# Shaping a nanobody against a gamma-glutamylcyclotransferase

The target is a gamma-glutamylcyclotransferase from unclassified Chitinophagaceae, or possibly one domain of it: MEEPDYLFVYGTLRKGGNNPVTKEIINDLEWIGEAEIKARMYDIGKYPGALRAPGKKTVIKGEVLKIIHPGKVFRILDEYEGFDPDEPSKSEYRRDPEKLQLPDGREIVAWVYWYNFPVQGKRLIRHKDYFEYLKKKKSALYGT

The starting binder is this nanobody: EVQLVESGGGLVQAGGSLRLSCVASGITISNHYLAWYRQPPGNERDWVATIDEGDTEYADSVKGRFTVSRDNAKNTLYLQMNSLEPEDTATYYCWDQGTLIWGQGTLVTVSS

The two are predicted to dock like this:
Amino acid sequence: MEEPDYLFVYGTLRKGGNNPVTKEIINDLEWIGEAEIKARMYDIGKYPGALRAPGKKTVIKGEVLKIIHPGKVFRILDEYEGFDPDEPSKSEYRRDPEKLQLPDGREIVAWVYWYNFPVQGKRLIRHKDYFEYLKKKKSALYGT
Amino acid sequence: EVQLVESGGGLVQAGGSLRLSCVASGITISNHYLAWYRQPPGNERDWVATIDEGDTEYADSVKGRFTVSRDNAKNTLYLQMNSLEPEDTATYYCWDQGTLIWGQGTLVTVSS
């Protein structure tokens, strides 16, 4: 099986997330569309961590990117996410394929950076869209 | 140390029943997202059932035959398996999403 040509992003690497890493690789990725995967997100502090949720009812929202230059993209992103392919069990995030459905009904396989540390004591993000959660989080900090 | 320990596997004739247990230690599993998986001989590990609070979900192949439940007082996850078929033969694992820990597995063999 060929490796996936797509990447699914659900946190600060999304459009409008203001992550400096995306500036390094902006020309090495092509935005395709929005999608959902079976997962739950936890608030790790400054960024979210997605964990697999094998049931059909639990999904998170993200964006699909086509990978134009996979060597450069993964070199930069694996370092940023703390993924060491030689020691995946010790890595903060692990890069693994996931099937997902695009809005037009096509099924594709995309790389996902899954959170790989325990989340006990972290807040479950009850929004499927991380940016909606951030709006609520910011509002709670400053009051109304 | 956090551990998940499965038990209750064994040899059973087709049409029979088994109840699997997964006892957690080192953590309290109330309110955790928990799952059962199974690995048939020579195959990859497949999802079987999930419980999250009172919400349960099942793989299509086991729906109506298997029931997942949790006893918070005993810190234990259960899988009740009825109407067993030879295709249910596998090593069954429990999994806790919050800690990412797997149990060691318990073997279920369903003879025809």

Residues are numbered sequentially along each chain, without antibody conventions. The target's site combines strand residues Arg40, Tyr42 and Leu51, a lysine-bearing loop from Ala53 to Lys57, and another loop around Asn116 to Val119. The binder's CDR1, CDR2 and framework meet the first loop, while CDR3 reaches the strands and the second.

All structures here are computed models, and every binding outcome is a prediction drawn from them. Each mutant is built from and compared with the reference, the best design so far.

## p.Tyr33Trp

In CDR1, the binder's Tyr33 rests against target Arg40, Ala53 and Pro54 and hydrogen-bonds to the Gly55 backbone. In which direction does p.Tyr33Trp push predicted binding?

Sharply downward. The mutant has no reliable pose, so its contacts are unknown. The larger ring may simply not fit.

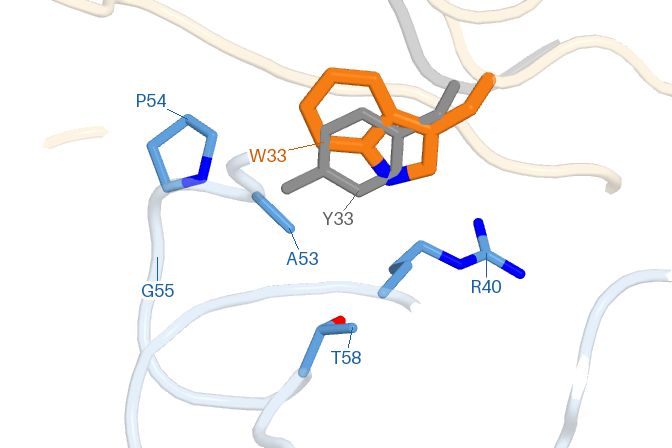
p.Tyr33Trp beside target Arg40, Ala53, Pro54 and Gly55, with the old side chain gray, the new one orange and target residues blue. In every panel, a dashed line is a polar contact in that particular model; the text follows the consensus of the predictions, so the two can differ.

## p.Gly98Ala

The binder's Gly98, in CDR3, makes a backbone-to-backbone hydrogen bond with target Val119. Assume p.Gly98Ala is introduced. Is binding predicted to drop?

No, it is predicted to rise, and this mutant becomes the reference. The same bond remains, so contacts don't explain the gain. Alanine, being less flexible than glycine, may steady the loop.

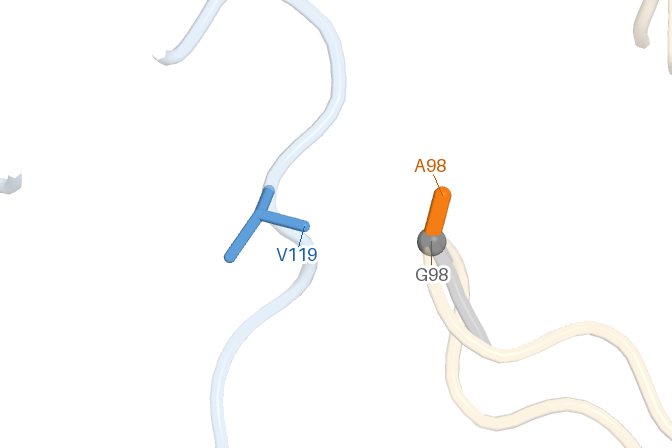
p.Gly98Ala beside target Val119.

## p.Gln97Glu

The binder's Gln97, in CDR3, touches target Arg40 and Leu51 and hydrogen-bonds to Arg40, Tyr42 and the Arg52 backbone. Does p.Gln97Glu make the modelled association less stable?

Yes, much less. Glutamate forms a salt bridge with Arg40 and keeps the Tyr42 bond, but loses the bond to Arg52. The binder's Asp52 already pairs with Arg40, so a second acid may crowd it with negative charge.

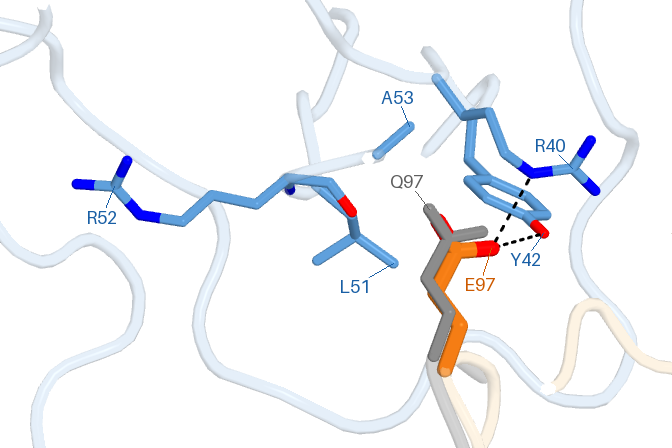
p.Gln97Glu among target Arg40, Tyr42, Leu51 and Arg52.

## p.Glu57Tyr

In CDR2, the binder's Glu57 lies against target Gly55 and Lys57 and hydrogen-bonds to the backbone of Lys56 and Lys57. Would you expect p.Glu57Tyr to bind more tightly or more loosely?

Far more loosely, by prediction. Tyrosine touches Gly55 and Lys56 but makes none of those bonds, and the binder's Tyr33 switches backbone partners. A bulky ring seems a poor substitute for a carboxylate here.

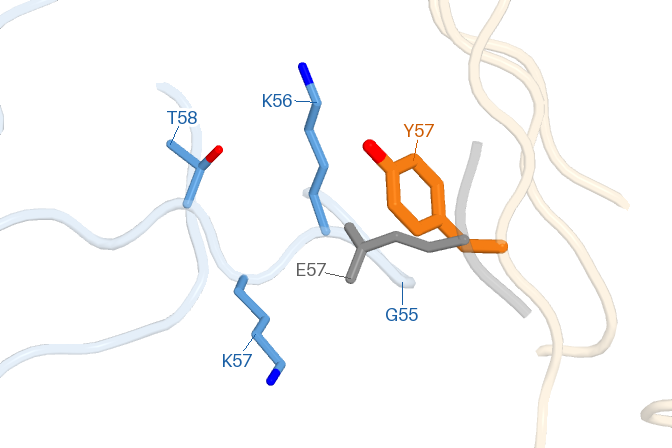
p.Glu57Tyr beside target Gly55, Lys56 and Lys57.

## p.Trp95Leu

The binder's Trp95, at the base of CDR3, only grazes target Arg52 and Pro54. Up, down or flat: predicted binding after p.Trp95Leu?

Far down, with no dependable pose. Such faint contacts hardly explain this; the tryptophan may support the binder's own loop.

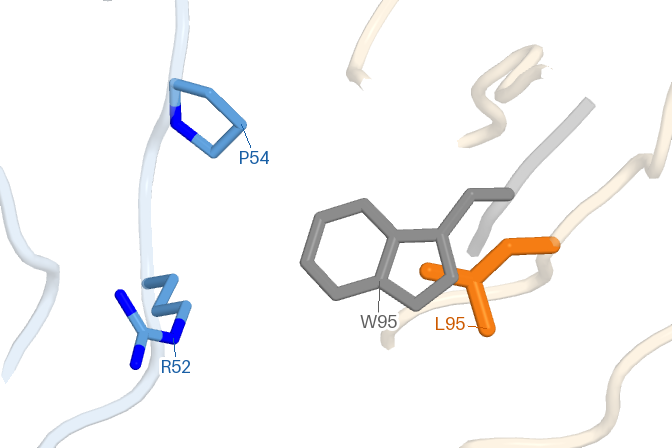
p.Trp95Leu near target Arg52 and Pro54.

## p.Tyr33Phe and p.Gln97Glu

The binder's Tyr33 bonds to the target's Gly55 backbone, and its Gln97 to Arg40, Tyr42 and the Arg52 backbone. Which way do p.Tyr33Phe and p.Gln97Glu together push predicted binding?

Downward, though less than p.Gln97Glu alone. Glu97 again bridges to Arg40. Phe33 loses the hydrogen bond but adds contact with target Lys56, which now pairs with binder Asp52 and Asp55, while binder Glu57 loses its backbone bonds. The new pairings may partly offset the crowded acids.

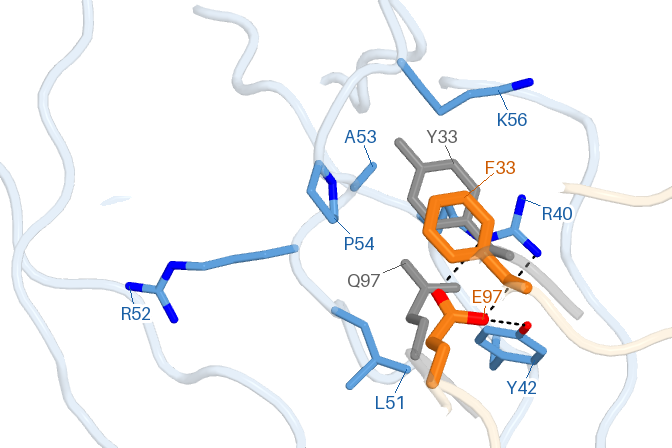
p.Tyr33Phe and p.Gln97Glu among target Arg40, Tyr42, Pro54 and Lys56.

## p.Glu57Gln

The binder's Glu57 holds the backbone of target Lys56 and Lys57. Suppose p.Glu57Gln removes its charge. Is binding predicted to drop?

Yes, it is predicted to drop. Glutamine keeps the same contacts, although binder Thr50 slips off target Pro54. Negative charge probably helps beside these lysines, even without a salt bridge.

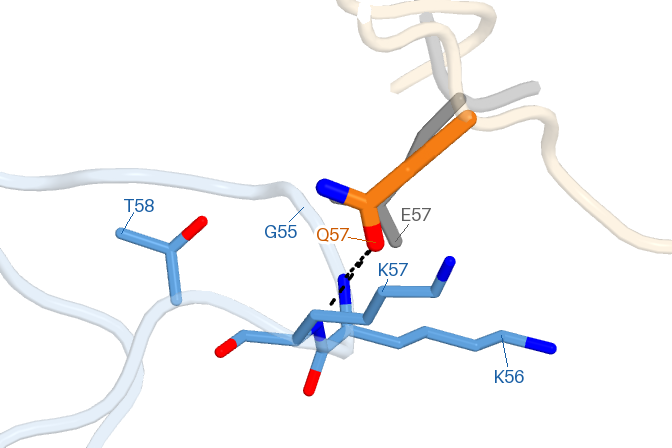
p.Glu57Gln beside target Gly55, Lys56 and Lys57.

## p.Asp55Ser and p.Leu100Ile

The binder's Asp55, in CDR2, has no lasting target contact; its Leu100, in CDR3, rests on target Asn116 and Phe117. Do p.Asp55Ser and p.Leu100Ile make the modelled association less stable?

Yes, less stable. Ser55 likewise makes no lasting contact. Ile100 adds target Leu51 to its partners, but binder Thr99 leaves target Gln120. Either the lost charge or isoleucine's branching could be responsible.

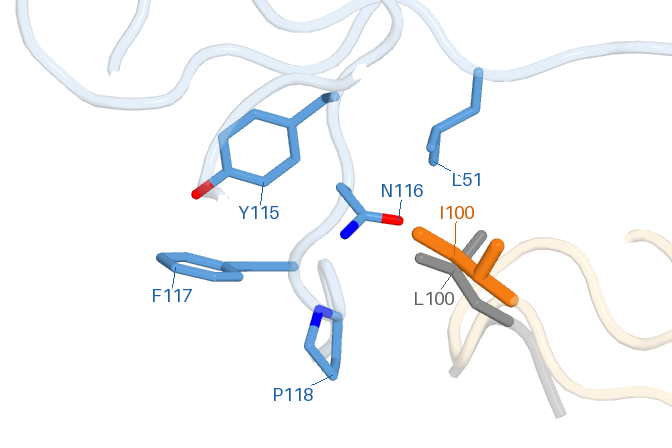
p.Leu100Ile beside target Leu51, Asn116 and Phe117.

## p.Asp52Phe and p.Gln97Glu

The binder's Asp52, in CDR2, forms a salt bridge with target Arg40, to which its Gln97 also hydrogen-bonds. With p.Asp52Phe and p.Gln97Glu, would you expect tighter or looser binding?

Tighter, by prediction, and both changes join Ala98 in the reference. Phe52 lies against target Arg40 and Leu124, while Glu97 takes over the salt bridge and bonds to Tyr42. Binder Ile27 and Ala98 reach target Gln120, though binder Tyr33 keeps only Arg40.

Since p.Gln97Glu alone fares badly, Phe52 makes the difference in this background. Arg40 seems to prefer an acid and a ring to a pair of acids.

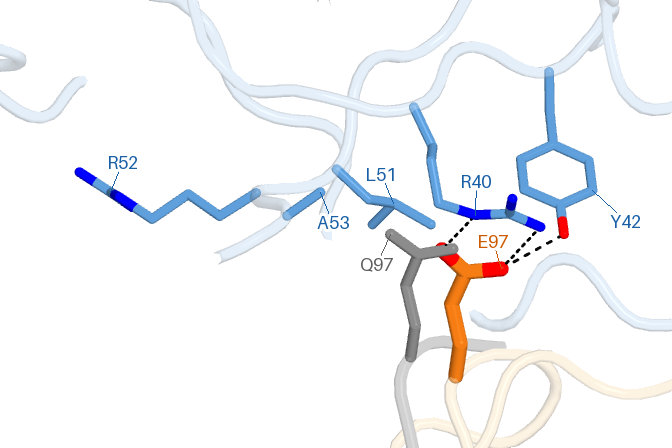
p.Gln97Glu among target Arg40, Tyr42 and Leu51.

## p.Ala98Phe and p.Leu100Arg

The binder's Ala98 bonds to the backbone of target Val119 and Gln120, and its Leu100 covers Asn116, Phe117 and Pro118. Up, down or flat: predicted binding after p.Ala98Phe and p.Leu100Arg?

Far down. Phe98 keeps the backbone bonds and reaches Tyr42, but Arg100 loses Phe117, and binder Ile27, Thr50 and Phe52 each lose a contact. Added bulk, or a charge on a largely nonpolar patch, may unsettle the fit.

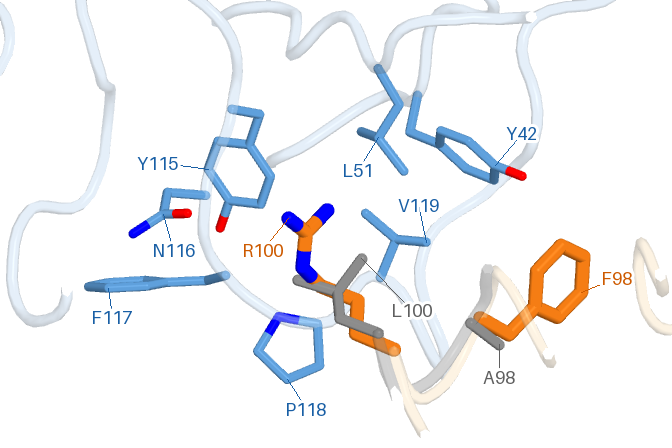
p.Ala98Phe and p.Leu100Arg near target Tyr42, Asn116, Phe117 and Val119.

## p.Ile27Leu

In CDR1, the binder's Ile27 leans on target Gln120. In which direction does p.Ile27Leu push predicted binding?

Nowhere much; it stays about level, and the reference keeps Ile27. Leucine makes no lasting contact, suggesting that this touch contributes little.

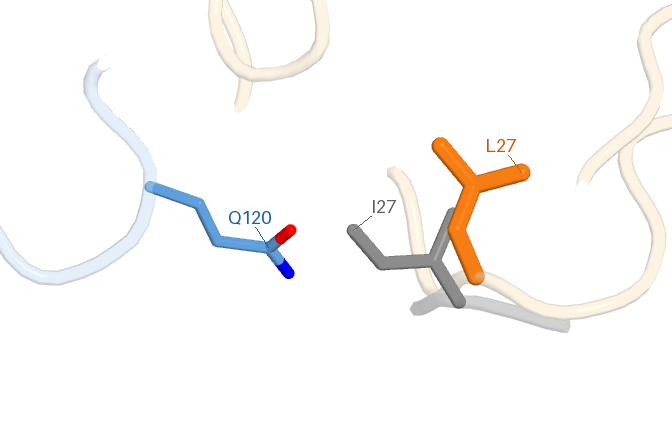
p.Ile27Leu near target Gln120.

## p.Phe52Glu and p.Leu100Met

The binder's Phe52 lies against target Arg40 and Leu124, and its Leu100 against Asn116 through Pro118. Assume p.Phe52Glu and p.Leu100Met are introduced. Is binding predicted to drop?

Yes, steeply. Glu52 bridges to target Arg40 and Lys56 but gives up Leu124, and binder Glu53 loses its salt bridge to target Arg126. Met100 trades Phe117 and Pro118 for Leu51. Paired acids at Arg40 are again suspect, though methionine may share the blame.

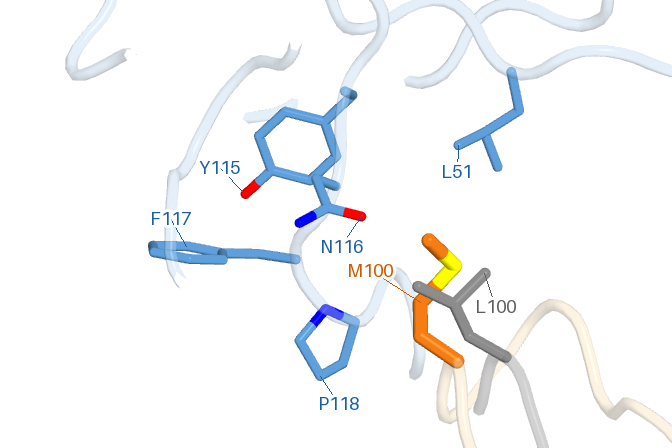
p.Leu100Met beside target Leu51, Asn116, Phe117 and Pro118.

## p.Thr99Ile

The binder's Thr99, in CDR3, just brushes target Pro118 and Gln120. Does p.Thr99Ile make the modelled association less stable?

Yes, much less. Isoleucine presses against Gln120 and the pose shifts, parting binder Ile27, Thr50 and Phe52 from target Gln120, Pro54 and Arg40, respectively. The bigger side chain may act as a wedge.

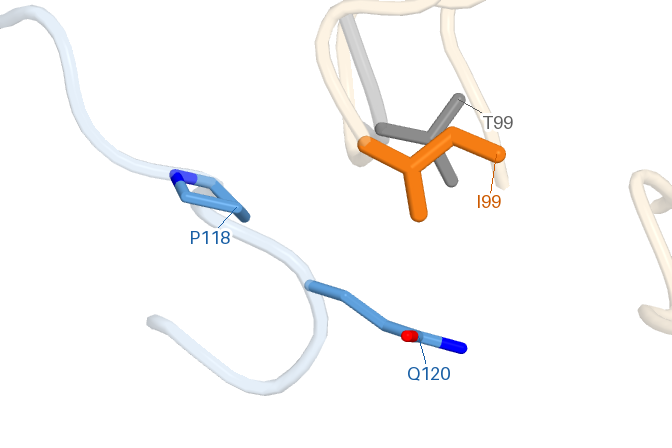
p.Thr99Ile beside target Pro118 and Gln120.

## p.Glu97Leu

The binder's Glu97 sits among target Arg40, Tyr42 and Leu51, with a salt bridge to the first and a hydrogen bond to the second. Would you expect p.Glu97Leu to bind more tightly or more loosely?

Far more loosely, by prediction. Leucine touches the same residues plus Ala53 but can form neither bond, and binder Ala98 and Leu100 lose contacts. Despite gains elsewhere, this pocket appears to need a polar partner.

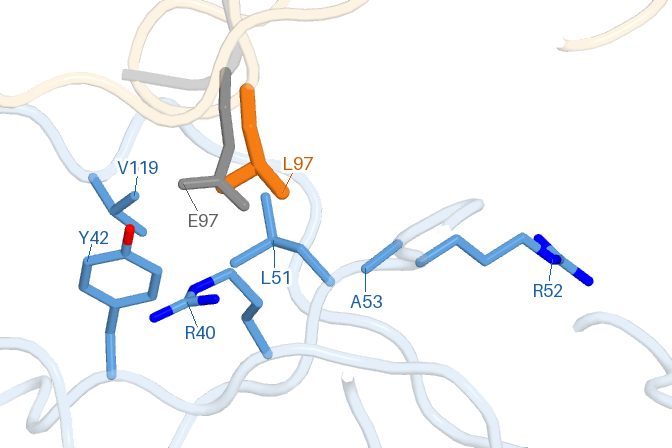
p.Glu97Leu among target Arg40, Tyr42, Leu51 and Ala53.

## p.Tyr33Asp and p.Glu53Val

The binder's Tyr33 rests on target Arg40, and its Glu53, in CDR2, forms a salt bridge with target Arg126. Up, down or flat: predicted binding after p.Tyr33Asp and p.Glu53Val?

Far down, without a trustworthy pose. One change puts another acid near Arg40 and the other removes the partner of Arg126; either could be costly.

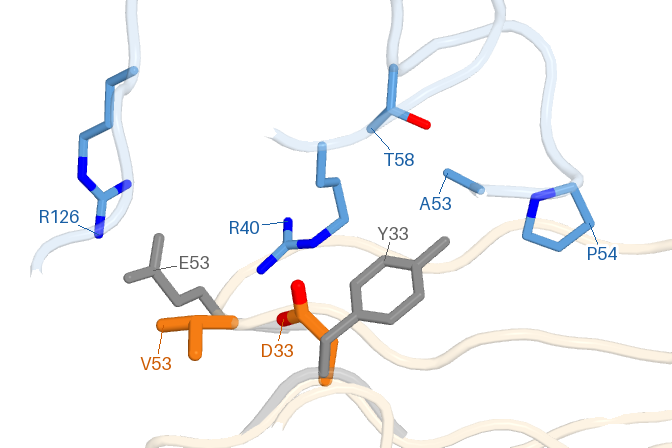
p.Tyr33Asp and p.Glu53Val, overlaid on the reference's pose near target Arg40, Pro54 and Arg126.

## p.Phe52Ser and p.Glu57Tyr

The binder's Phe52 covers target Arg40 and Leu124, while its Glu57 holds the backbone of Lys56 and Lys57. Which way do p.Phe52Ser and p.Glu57Tyr push predicted binding?

Sharply downward, and the placement is uncertain. Tyr57 is already unfavorable alone in an earlier background, so serine's share of the loss is unknown.

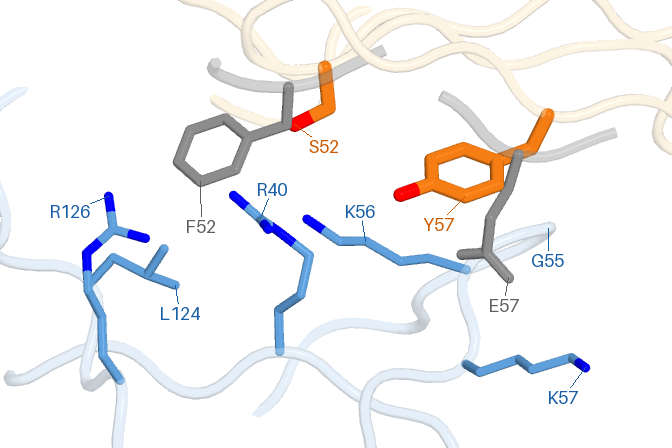
p.Phe52Ser and p.Glu57Tyr near target Arg40, Lys56, Lys57 and Leu124.

## p.Glu57Asp and p.Ala98Asn

The binder's Glu57 bonds to the target backbone at Lys56 and Lys57, and its Ala98 does so at Val119 and Gln120. Assume p.Glu57Asp and p.Ala98Asn are introduced. Is binding predicted to drop?

Yes, greatly, and no convincing pose emerges. Aspartate keeps the charge but may fall short of the loop, or asparagine may disturb the backbone pairing.

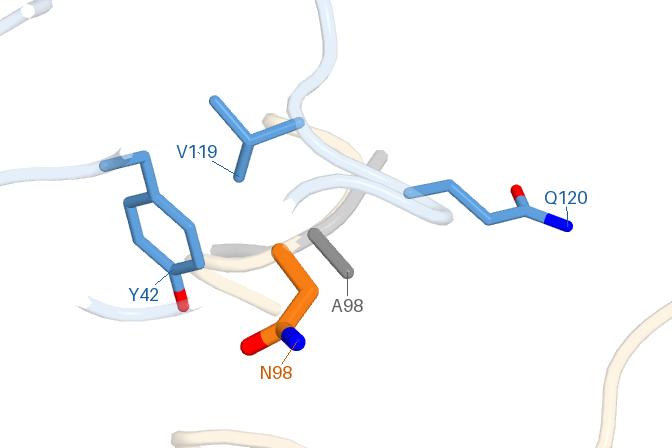
p.Ala98Asn, overlaid on the reference's pose near target Tyr42, Val119 and Gln120.

## p.Tyr33Trp and p.Phe52Ile

The binder's Tyr33 and Phe52 both touch target Arg40, and Phe52 also meets Leu124. Do p.Tyr33Trp and p.Phe52Ile make the modelled association less stable?

Yes, much less, with no reliable pose. Trp33 does the same by itself in the starting design, so this says little about isoleucine.

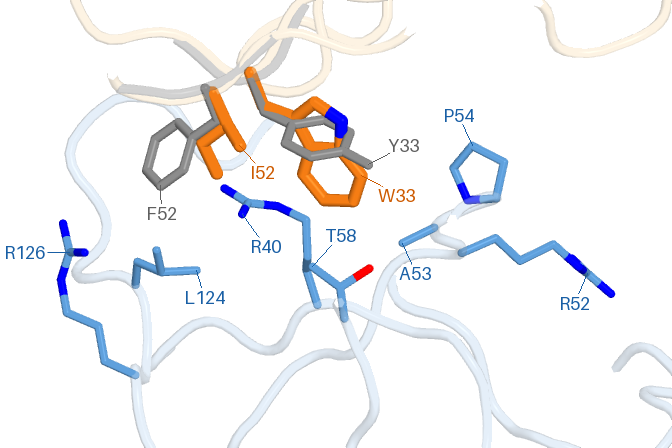
p.Tyr33Trp and p.Phe52Ile, overlaid on the reference's pose near target Arg40, Pro54 and Leu124.

## What this target wants

The best design carries p.Asp52Phe, p.Gln97Glu and p.Gly98Ala, and is predicted to bind far better than the start, with a confidently modelled interface: EVQLVESGGGLVQAGGSLRLSCVASGITISNHYLAWYRQPPGNERDWVATIFEGDTEYADSVKGRFTVSRDNAKNTLYLQMNSLEPEDTATYYCWDEATLIWGQGTLVTVSS

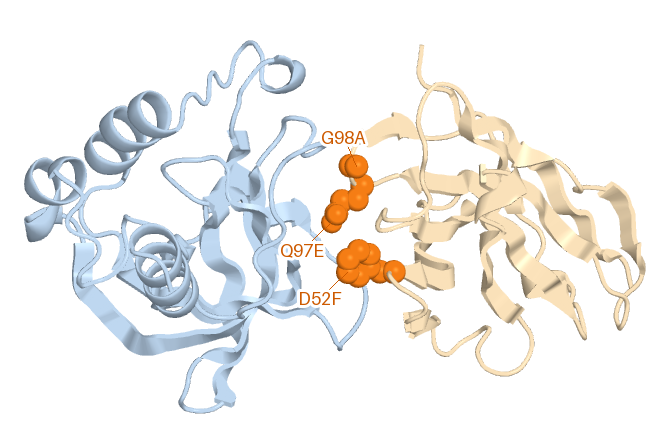
The whole final complex, target pale blue and binder pale orange, with side chains that differ from the start as orange spheres.

Around target Arg40, the predictions favor a single acid with aromatic neighbors: binder Glu97 supplies the salt bridge and bonds to target Tyr42, while Phe52 and Tyr33 lie against the arginine. Glu97 helps only in company with Phe52.

Along the target's lysine loop, they favor binder Glu57, probably for both charge and reach, with Trp47 and Thr50 against target Pro54. Binder Glu53 pairs with target Arg126, though it is never tested alone. Along the target's Asn116 to Gln120 loop, they favor a small Ala98 making backbone bonds, a modest Thr99 and a nonpolar Leu100. Binder position 27 accepts isoleucine or leucine.

The predictions disfavor acids at both binder positions 52 and 97, leucine at 97, loss of the charge at 57, extra bulk at 33 or 99, and shrinking Trp95 to leucine. A new contact often accompanies a worse prediction, so judge each change by what the rest of the interface keeps.